Designing a minibinder against a Flavobacteriales four helix bundle protein

The site on this four helix bundle protein from Flavobacteriales mixes exposed aromatic rings, small side chains and charged groups. A binder must cover the oily parts of this uneven surface while leaving the polar groups access to water or a partner.

Target sequence: MHNCKELTIWLDSFEIAKVVYDYSAHIPQKEDYGLISQMRRCSVSVPSNIAEGASRSSDKNFCRFLEIVLGSSFELQTQIELSQELFKIEYAMIDELYLKLTKNQKMIRSLINKLRL

Starting binder, 67 residues: SGRLLRALRAAGATTPEEIKEVVVRELQGNADPIEAFADAIAYIRERGGDAEDAFEIFFEAYREAQQ

Folding the sequences together gives this model.
Amino acid sequence: MHNCKELTIWLDSFEIAKVVYDYSAHIPQKEDYGLISQMRRCSVSVPSNIAEGASRSSDKNFCRFLEIVLGSSFELQTQIELSQELFKIEYAMIDELYLKLTKNQKMIRSLINKLRL
Amino acid sequence: SGRLLRALRAAGATTPEEIKEVVVRELQGNADPIEAFADAIAYIRERGGDAEDAFEIFFEAYREAQQ
């Protein structure tokens, strides 16, 4: 059983991926193999790498997985921001999505710092 | 780790619905969801799928296990 912090980080990242699947459905279909596909892949990459790192790695290797996760999360945020700018998408939960991303990124960074000790 | 992976192999689960049913049962039996998700990814990859395939099945199973 993983500690509460690892569980919270993973659960929140899993929820973010679900919200991204909902959000990305509002992007024009011409982006099915562009921003939509890339965004969904990035969003799933986050909980996938957390799970792999937490289940199969030493603390040092887990830290490496979490650094990849953080990069994927920032890439995802950039893709969401770009899609907002390009297509002026009205999404009721957009502010909540950004808050979930920022919170998750802060918690991941905190865990990285803890594991490096 | 490997609990869900062993359960999936023992069941011979091949369809998404069969995989979901095994995941639901293991989560209801208190399998660690983080380790279970890693196992689901590994199993789906063995069968030619990817993490997105695993995410979709596992998310449905996770929600169902909480009912």

The binder faces the site with helices 3 and 4. Each candidate makes one substitution in the current lead, initially the starting binder. All structures and binding outcomes here are computed predictions, not measurements.

1. R45K shortens a positive side chain on helix 3 that grazes the target's E52. Is binding stronger or weaker? Prediction: Neither; about equal. Lysine has no lasting target contact. Elsewhere, the binder's A38 backbone gains a hydrogen bond to target R56, and its R63 no longer sits near the like-charged target K18, with no evident net benefit. The lead keeps R45.

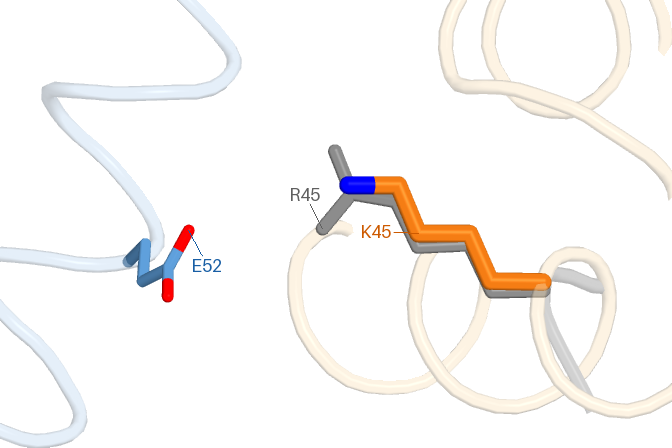
R45K with target E52, showing the old side chain in gray, the new one in orange and the target residue in blue. Each close-up shows one of several predicted models, with close polar atoms joined by dashes; the text goes by what most predictions agree on, which may be fewer bonds.

2. The binder's F55, on helix 4, rests against target F14, A17, Y21 and V44. How would a candidate carrying F55S fare against the current lead? Prediction: Likely far worse. No reliable bound arrangement emerges, probably because a small polar serine cannot fill the hydrophobic space the ring occupied.

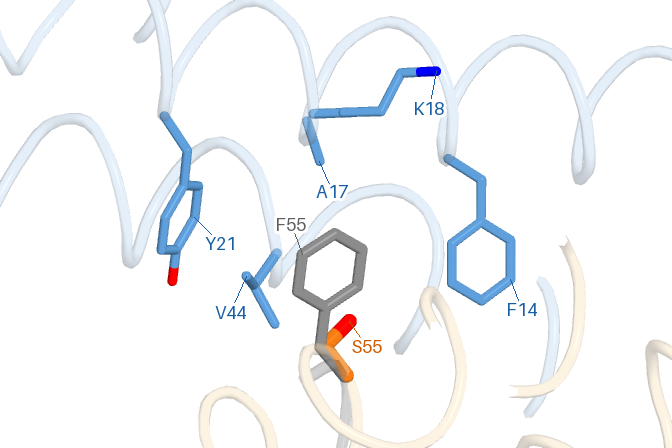
F55S with target F14, A17, K18, Y21 and V44.

3. On helix 3, the binder's A38 meets the target's A51. Does A38S favour or disfavour binding? Prediction: It disfavours binding. Serine only brushes target A51 and S55. Its hydroxyl may be a poor match for a small nonpolar contact.

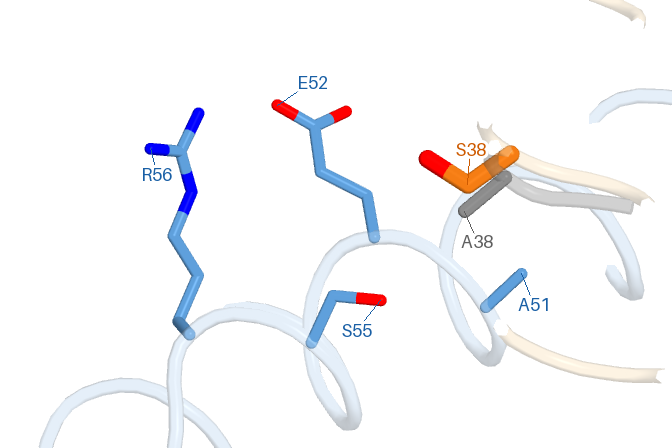
A38S with target A51, E52, S55 and R56.

4. The binder's own A51, on helix 4, lightly touches target V44 and S48. Is A51L a help, a hindrance or neither? Prediction: A large hindrance. Leucine presses against target S48, while the binder's E52 loses its packing with target V44 and its R63 is no longer near target K18. The added bulk may keep the helix from seating closely.

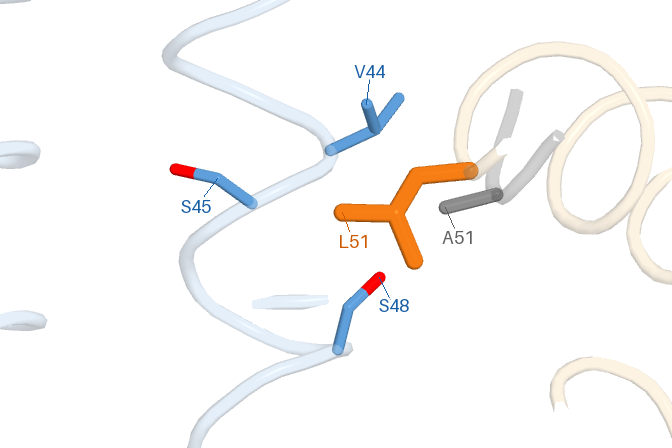
A51L with target V44, S45 and S48.

5. The binder's E52, on helix 4, lies against target R41 and V44 and hydrogen-bonds to the backbone of that arginine. Is binding stronger or weaker with E52A? Prediction: Weaker. Alanine merely grazes target Y21 and V44, so the cost probably comes from losing glutamate's reach and polar tip.

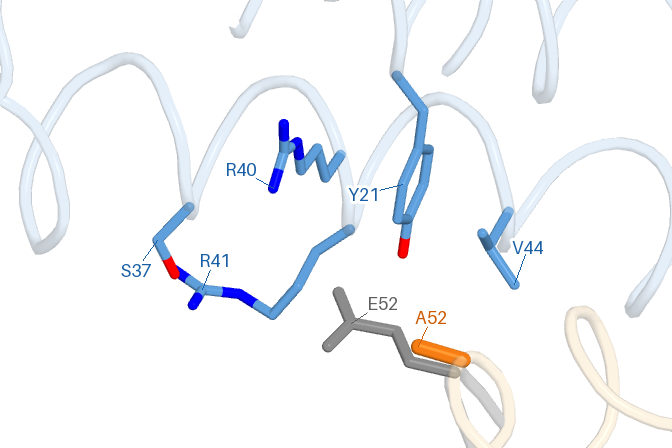
E52A with target Y21, S37, R40, R41 and V44.

6. A51S adds a hydroxyl to the binder alanine that skims target V44 and S48. How would this candidate compare with the current lead? Prediction: Likely on par. Serine keeps the same faint contacts, suggesting that a little polarity is tolerated in a small residue here. The lead retains alanine.

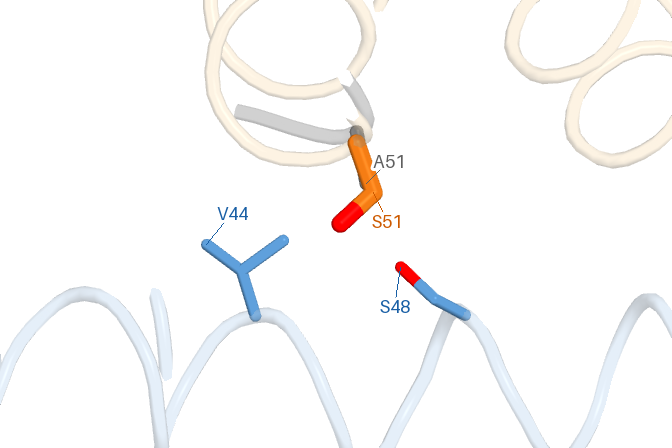
A51S with target V44 and S48.

7. The binder's E56, on helix 4, just reaches target Y21. Does removing its charge with E56Q favour or disfavour binding? Prediction: It does neither. Glutamine makes the same glancing contact, so the charge seems to matter little. E56 stays.

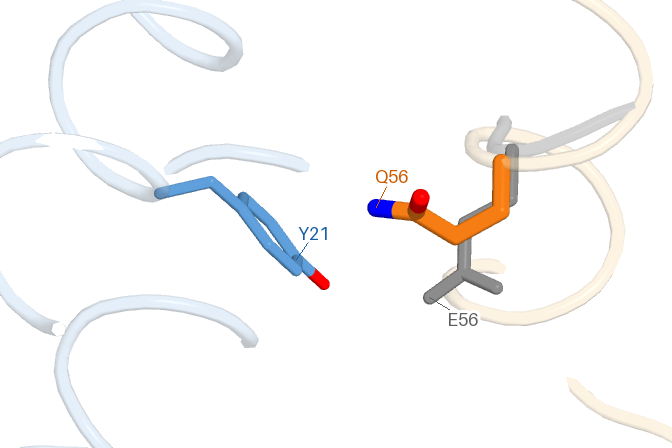
E56Q with target Y21.

8. E52D keeps the charge but shortens the binder side chain that lies along target R41 and V44. Is it a help, a hindrance or neither? Prediction: A hindrance. Aspartate makes only marginal contact with target Y21, R40, R41 and V44, and the backbone hydrogen bond is gone. Together with E52A, this suggests that length matters and charge alone is insufficient.

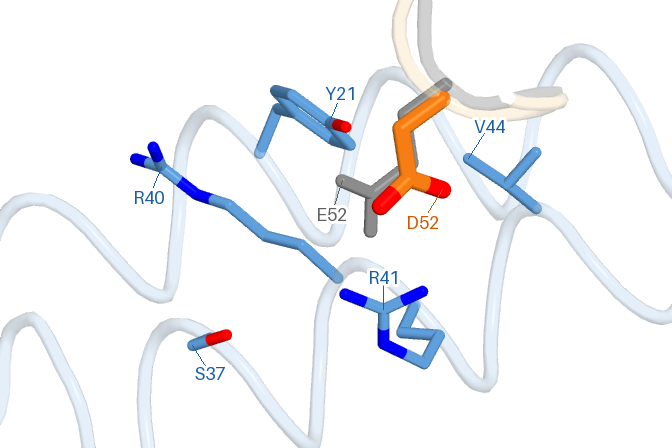
E52D with target Y21, S37, R40, R41 and V44.

9. F55I puts a branched hydrophobic side chain in place of the ring among target F14, A17, Y21 and V44. Stronger binding or weaker? Prediction: Much weaker. The binder cannot be placed on the target with confidence. Isoleucine is oily, but presumably lacks the reach and flat shape this spot needs.

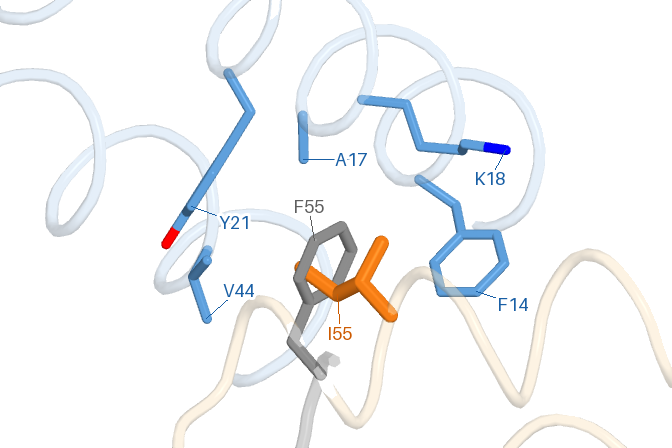
F55I with target F14, A17, K18, Y21 and V44.

10. F55M offers a flexible, sulfur-containing chain to the same target residues, F14, A17, Y21 and V44. How would it fare against the current lead? Prediction: Likely far worse. Methionine keeps only target F14 and V44, and the binder's F37 loses its packing with target S48. Flexibility apparently cannot replace the breadth of a ring.

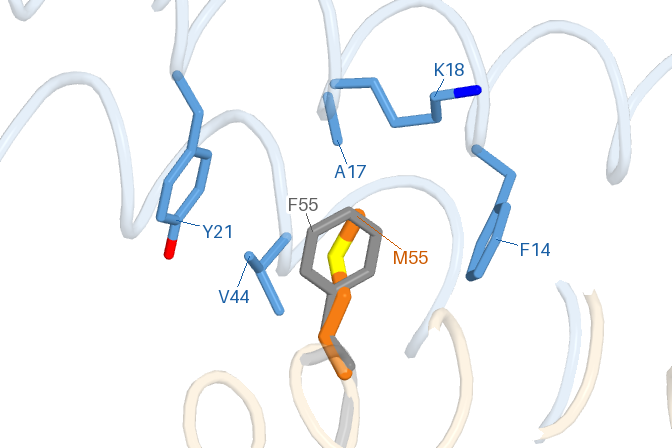
F55M with target F14, A17, K18, Y21 and V44.

11. A51M lengthens the binder residue that lightly touches target V44 and S48. Does it favour or disfavour binding? Prediction: It disfavours binding. Methionine does settle against target S45 and S48, but probably crowds a narrow gap. That would fit the tolerance of serine and the larger penalty for branched leucine.

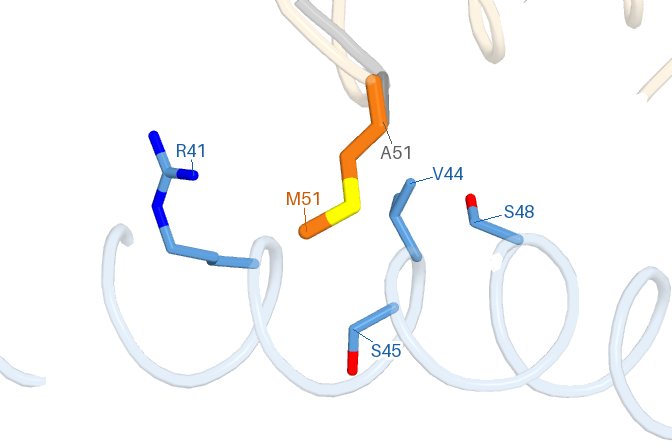
A51M with target R41, V44, S45 and S48.

12. A38L enlarges the binder's nonpolar side chain facing target A51. A help, a hindrance or neither? Prediction: A hindrance. Leucine contacts target A51 and E52, but the binder's I41 comes away from target S48. With serine also unfavourable, the position seems to suit a residue that is both small and nonpolar.

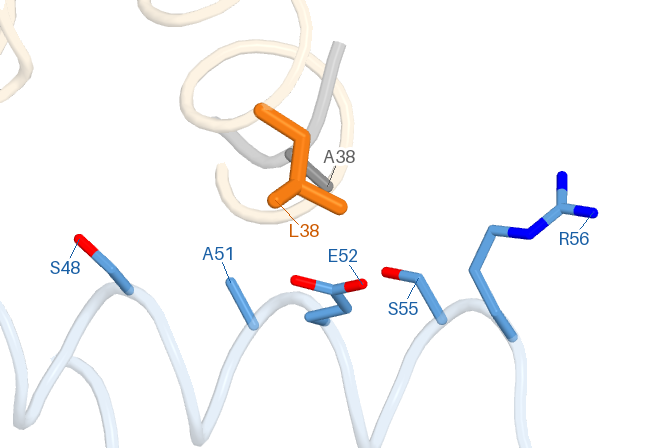
A38L with target S48, A51, E52, S55 and R56.

13. The binder's E35, on helix 3, leans on H2 in a target loop. Is binding stronger or weaker with E35S? Prediction: About equal. Serine hydrogen-bonds to that histidine, perhaps trading one modest interaction for another. The starting binder remains the lead.

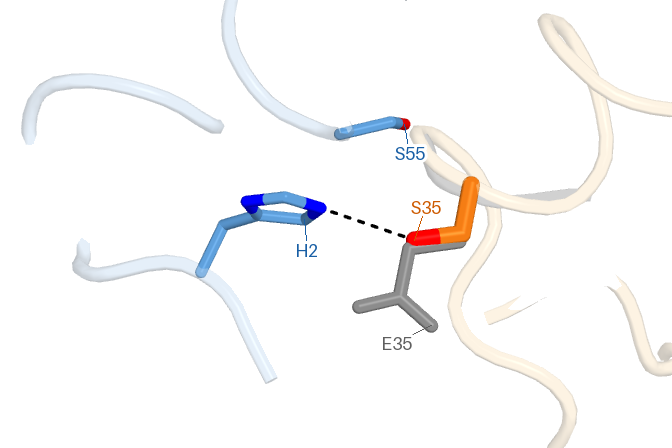
E35S with target H2 and S55.

14. On helix 4, the binder's F59 lies against target F14 and K18. How would a candidate with F59L fare? Prediction: Likely better than the current lead. Leucine keeps both partners, although the binder's Y62 loosens its contact with target L11. The contacts alone do not explain the gain. F59L is carried forward.

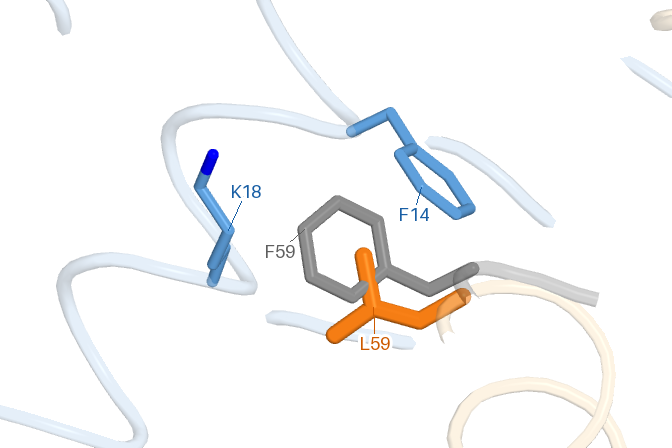
F59L with target F14 and K18.

15. The binder's F37, on helix 3, nestles among target W10, F14, P47, S48 and A51. Does adding F37Y to the current lead favour or disfavour binding? Prediction: It does neither. Tyrosine gains a hydrogen bond to target S48 and loses the packing with target A51, keeping the rest. These changes may cancel, and F37 stays.

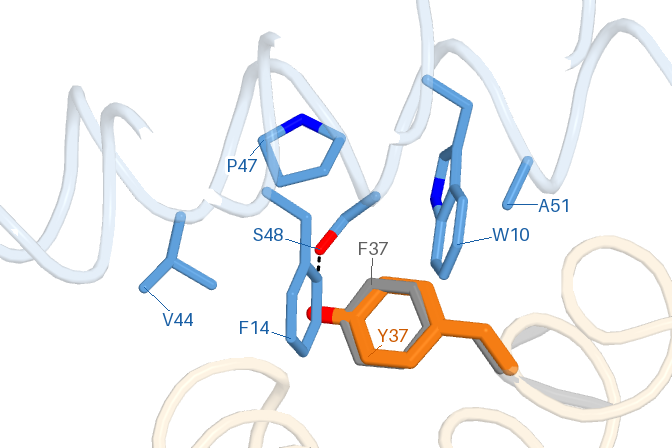
F37Y with target W10, F14, V44, P47, S48 and A51.

16. With L59 in place, the binder's F55 contacts target F14, A17, K18, Y21 and V44. In this setting, is F55M a help, a hindrance or neither? Prediction: A large hindrance. No dependable binding geometry is found, suggesting that the need for the ring persists beside leucine.

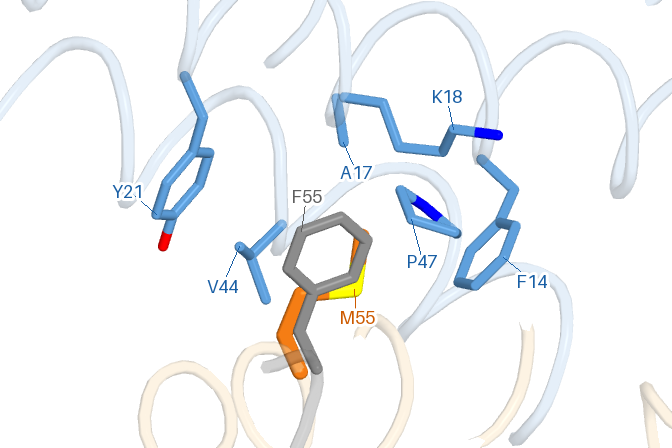
F55M with target F14, A17, K18, Y21, V44 and P47.

17. In the current lead, Y62 on helix 4 only grazes target L11. Is binding stronger or weaker with Y62M? Prediction: Stronger. Methionine lies against target W10 and F14, probably because its flexible chain can turn toward their rings, which pair well with polarizable sulfur. Y62M is carried forward.

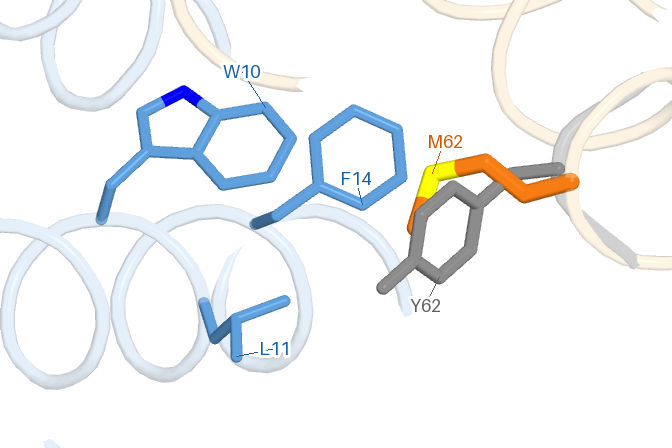
Y62M with target W10, L11 and F14.

The best design overall is F59L/Y62M. It is predicted to bind far better than the starting binder, with a confidently modelled interface.

Final sequence: SGRLLRALRAAGATTPEEIKEVVVRELQGNADPIEAFADAIAYIRERGGDAEDAFEIFLEAMREAQQ

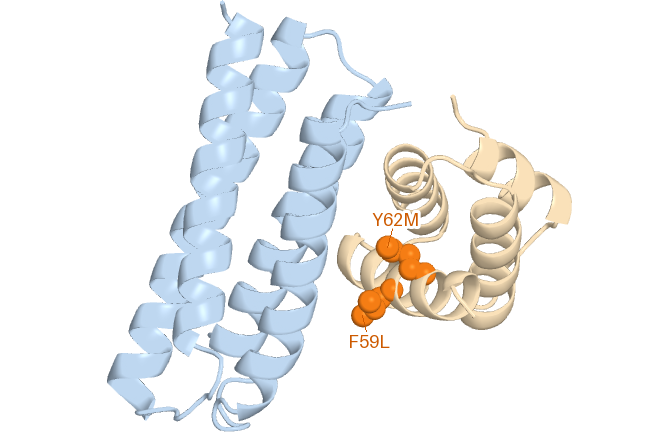
The whole final complex, with the target in pale blue, the binder in pale orange and the F59L/Y62M side chains as orange spheres.

The predictions favour a binder that covers the target's hydrophobic surface around W10, F14, Y21 and V44. On helix 4, they call for phenylalanine at 55, where serine, isoleucine and methionine all cost heavily. Rings are not preferred everywhere: leucine at 59 and methionine at 62 do better than the original aromatics, joining the binder's F58 around target F14. On helix 3, the binder's P33, I34 and F37 cover target W10, and its I41 meets target S48. Of these, only 37 is varied, and it accepts phenylalanine or tyrosine.

Among the binder's polar residues, glutamate is favoured at 52, where it forms a salt bridge with target R41 in the final model. That model also pairs the binder's D32, D39 and R45 with target H2, R56 and E52, respectively, though no candidate shows these pairs to be necessary. The substitutions tried at binder positions 35, 45 and 56 make little predicted difference.

Where the helices approach closely, the predictions favour small binder residues: alanine at 38, and alanine or serine at 51. They argue against adding bulk at either position, adding a hydroxyl at 38, shortening the glutamate at 52 or giving up the ring at 55.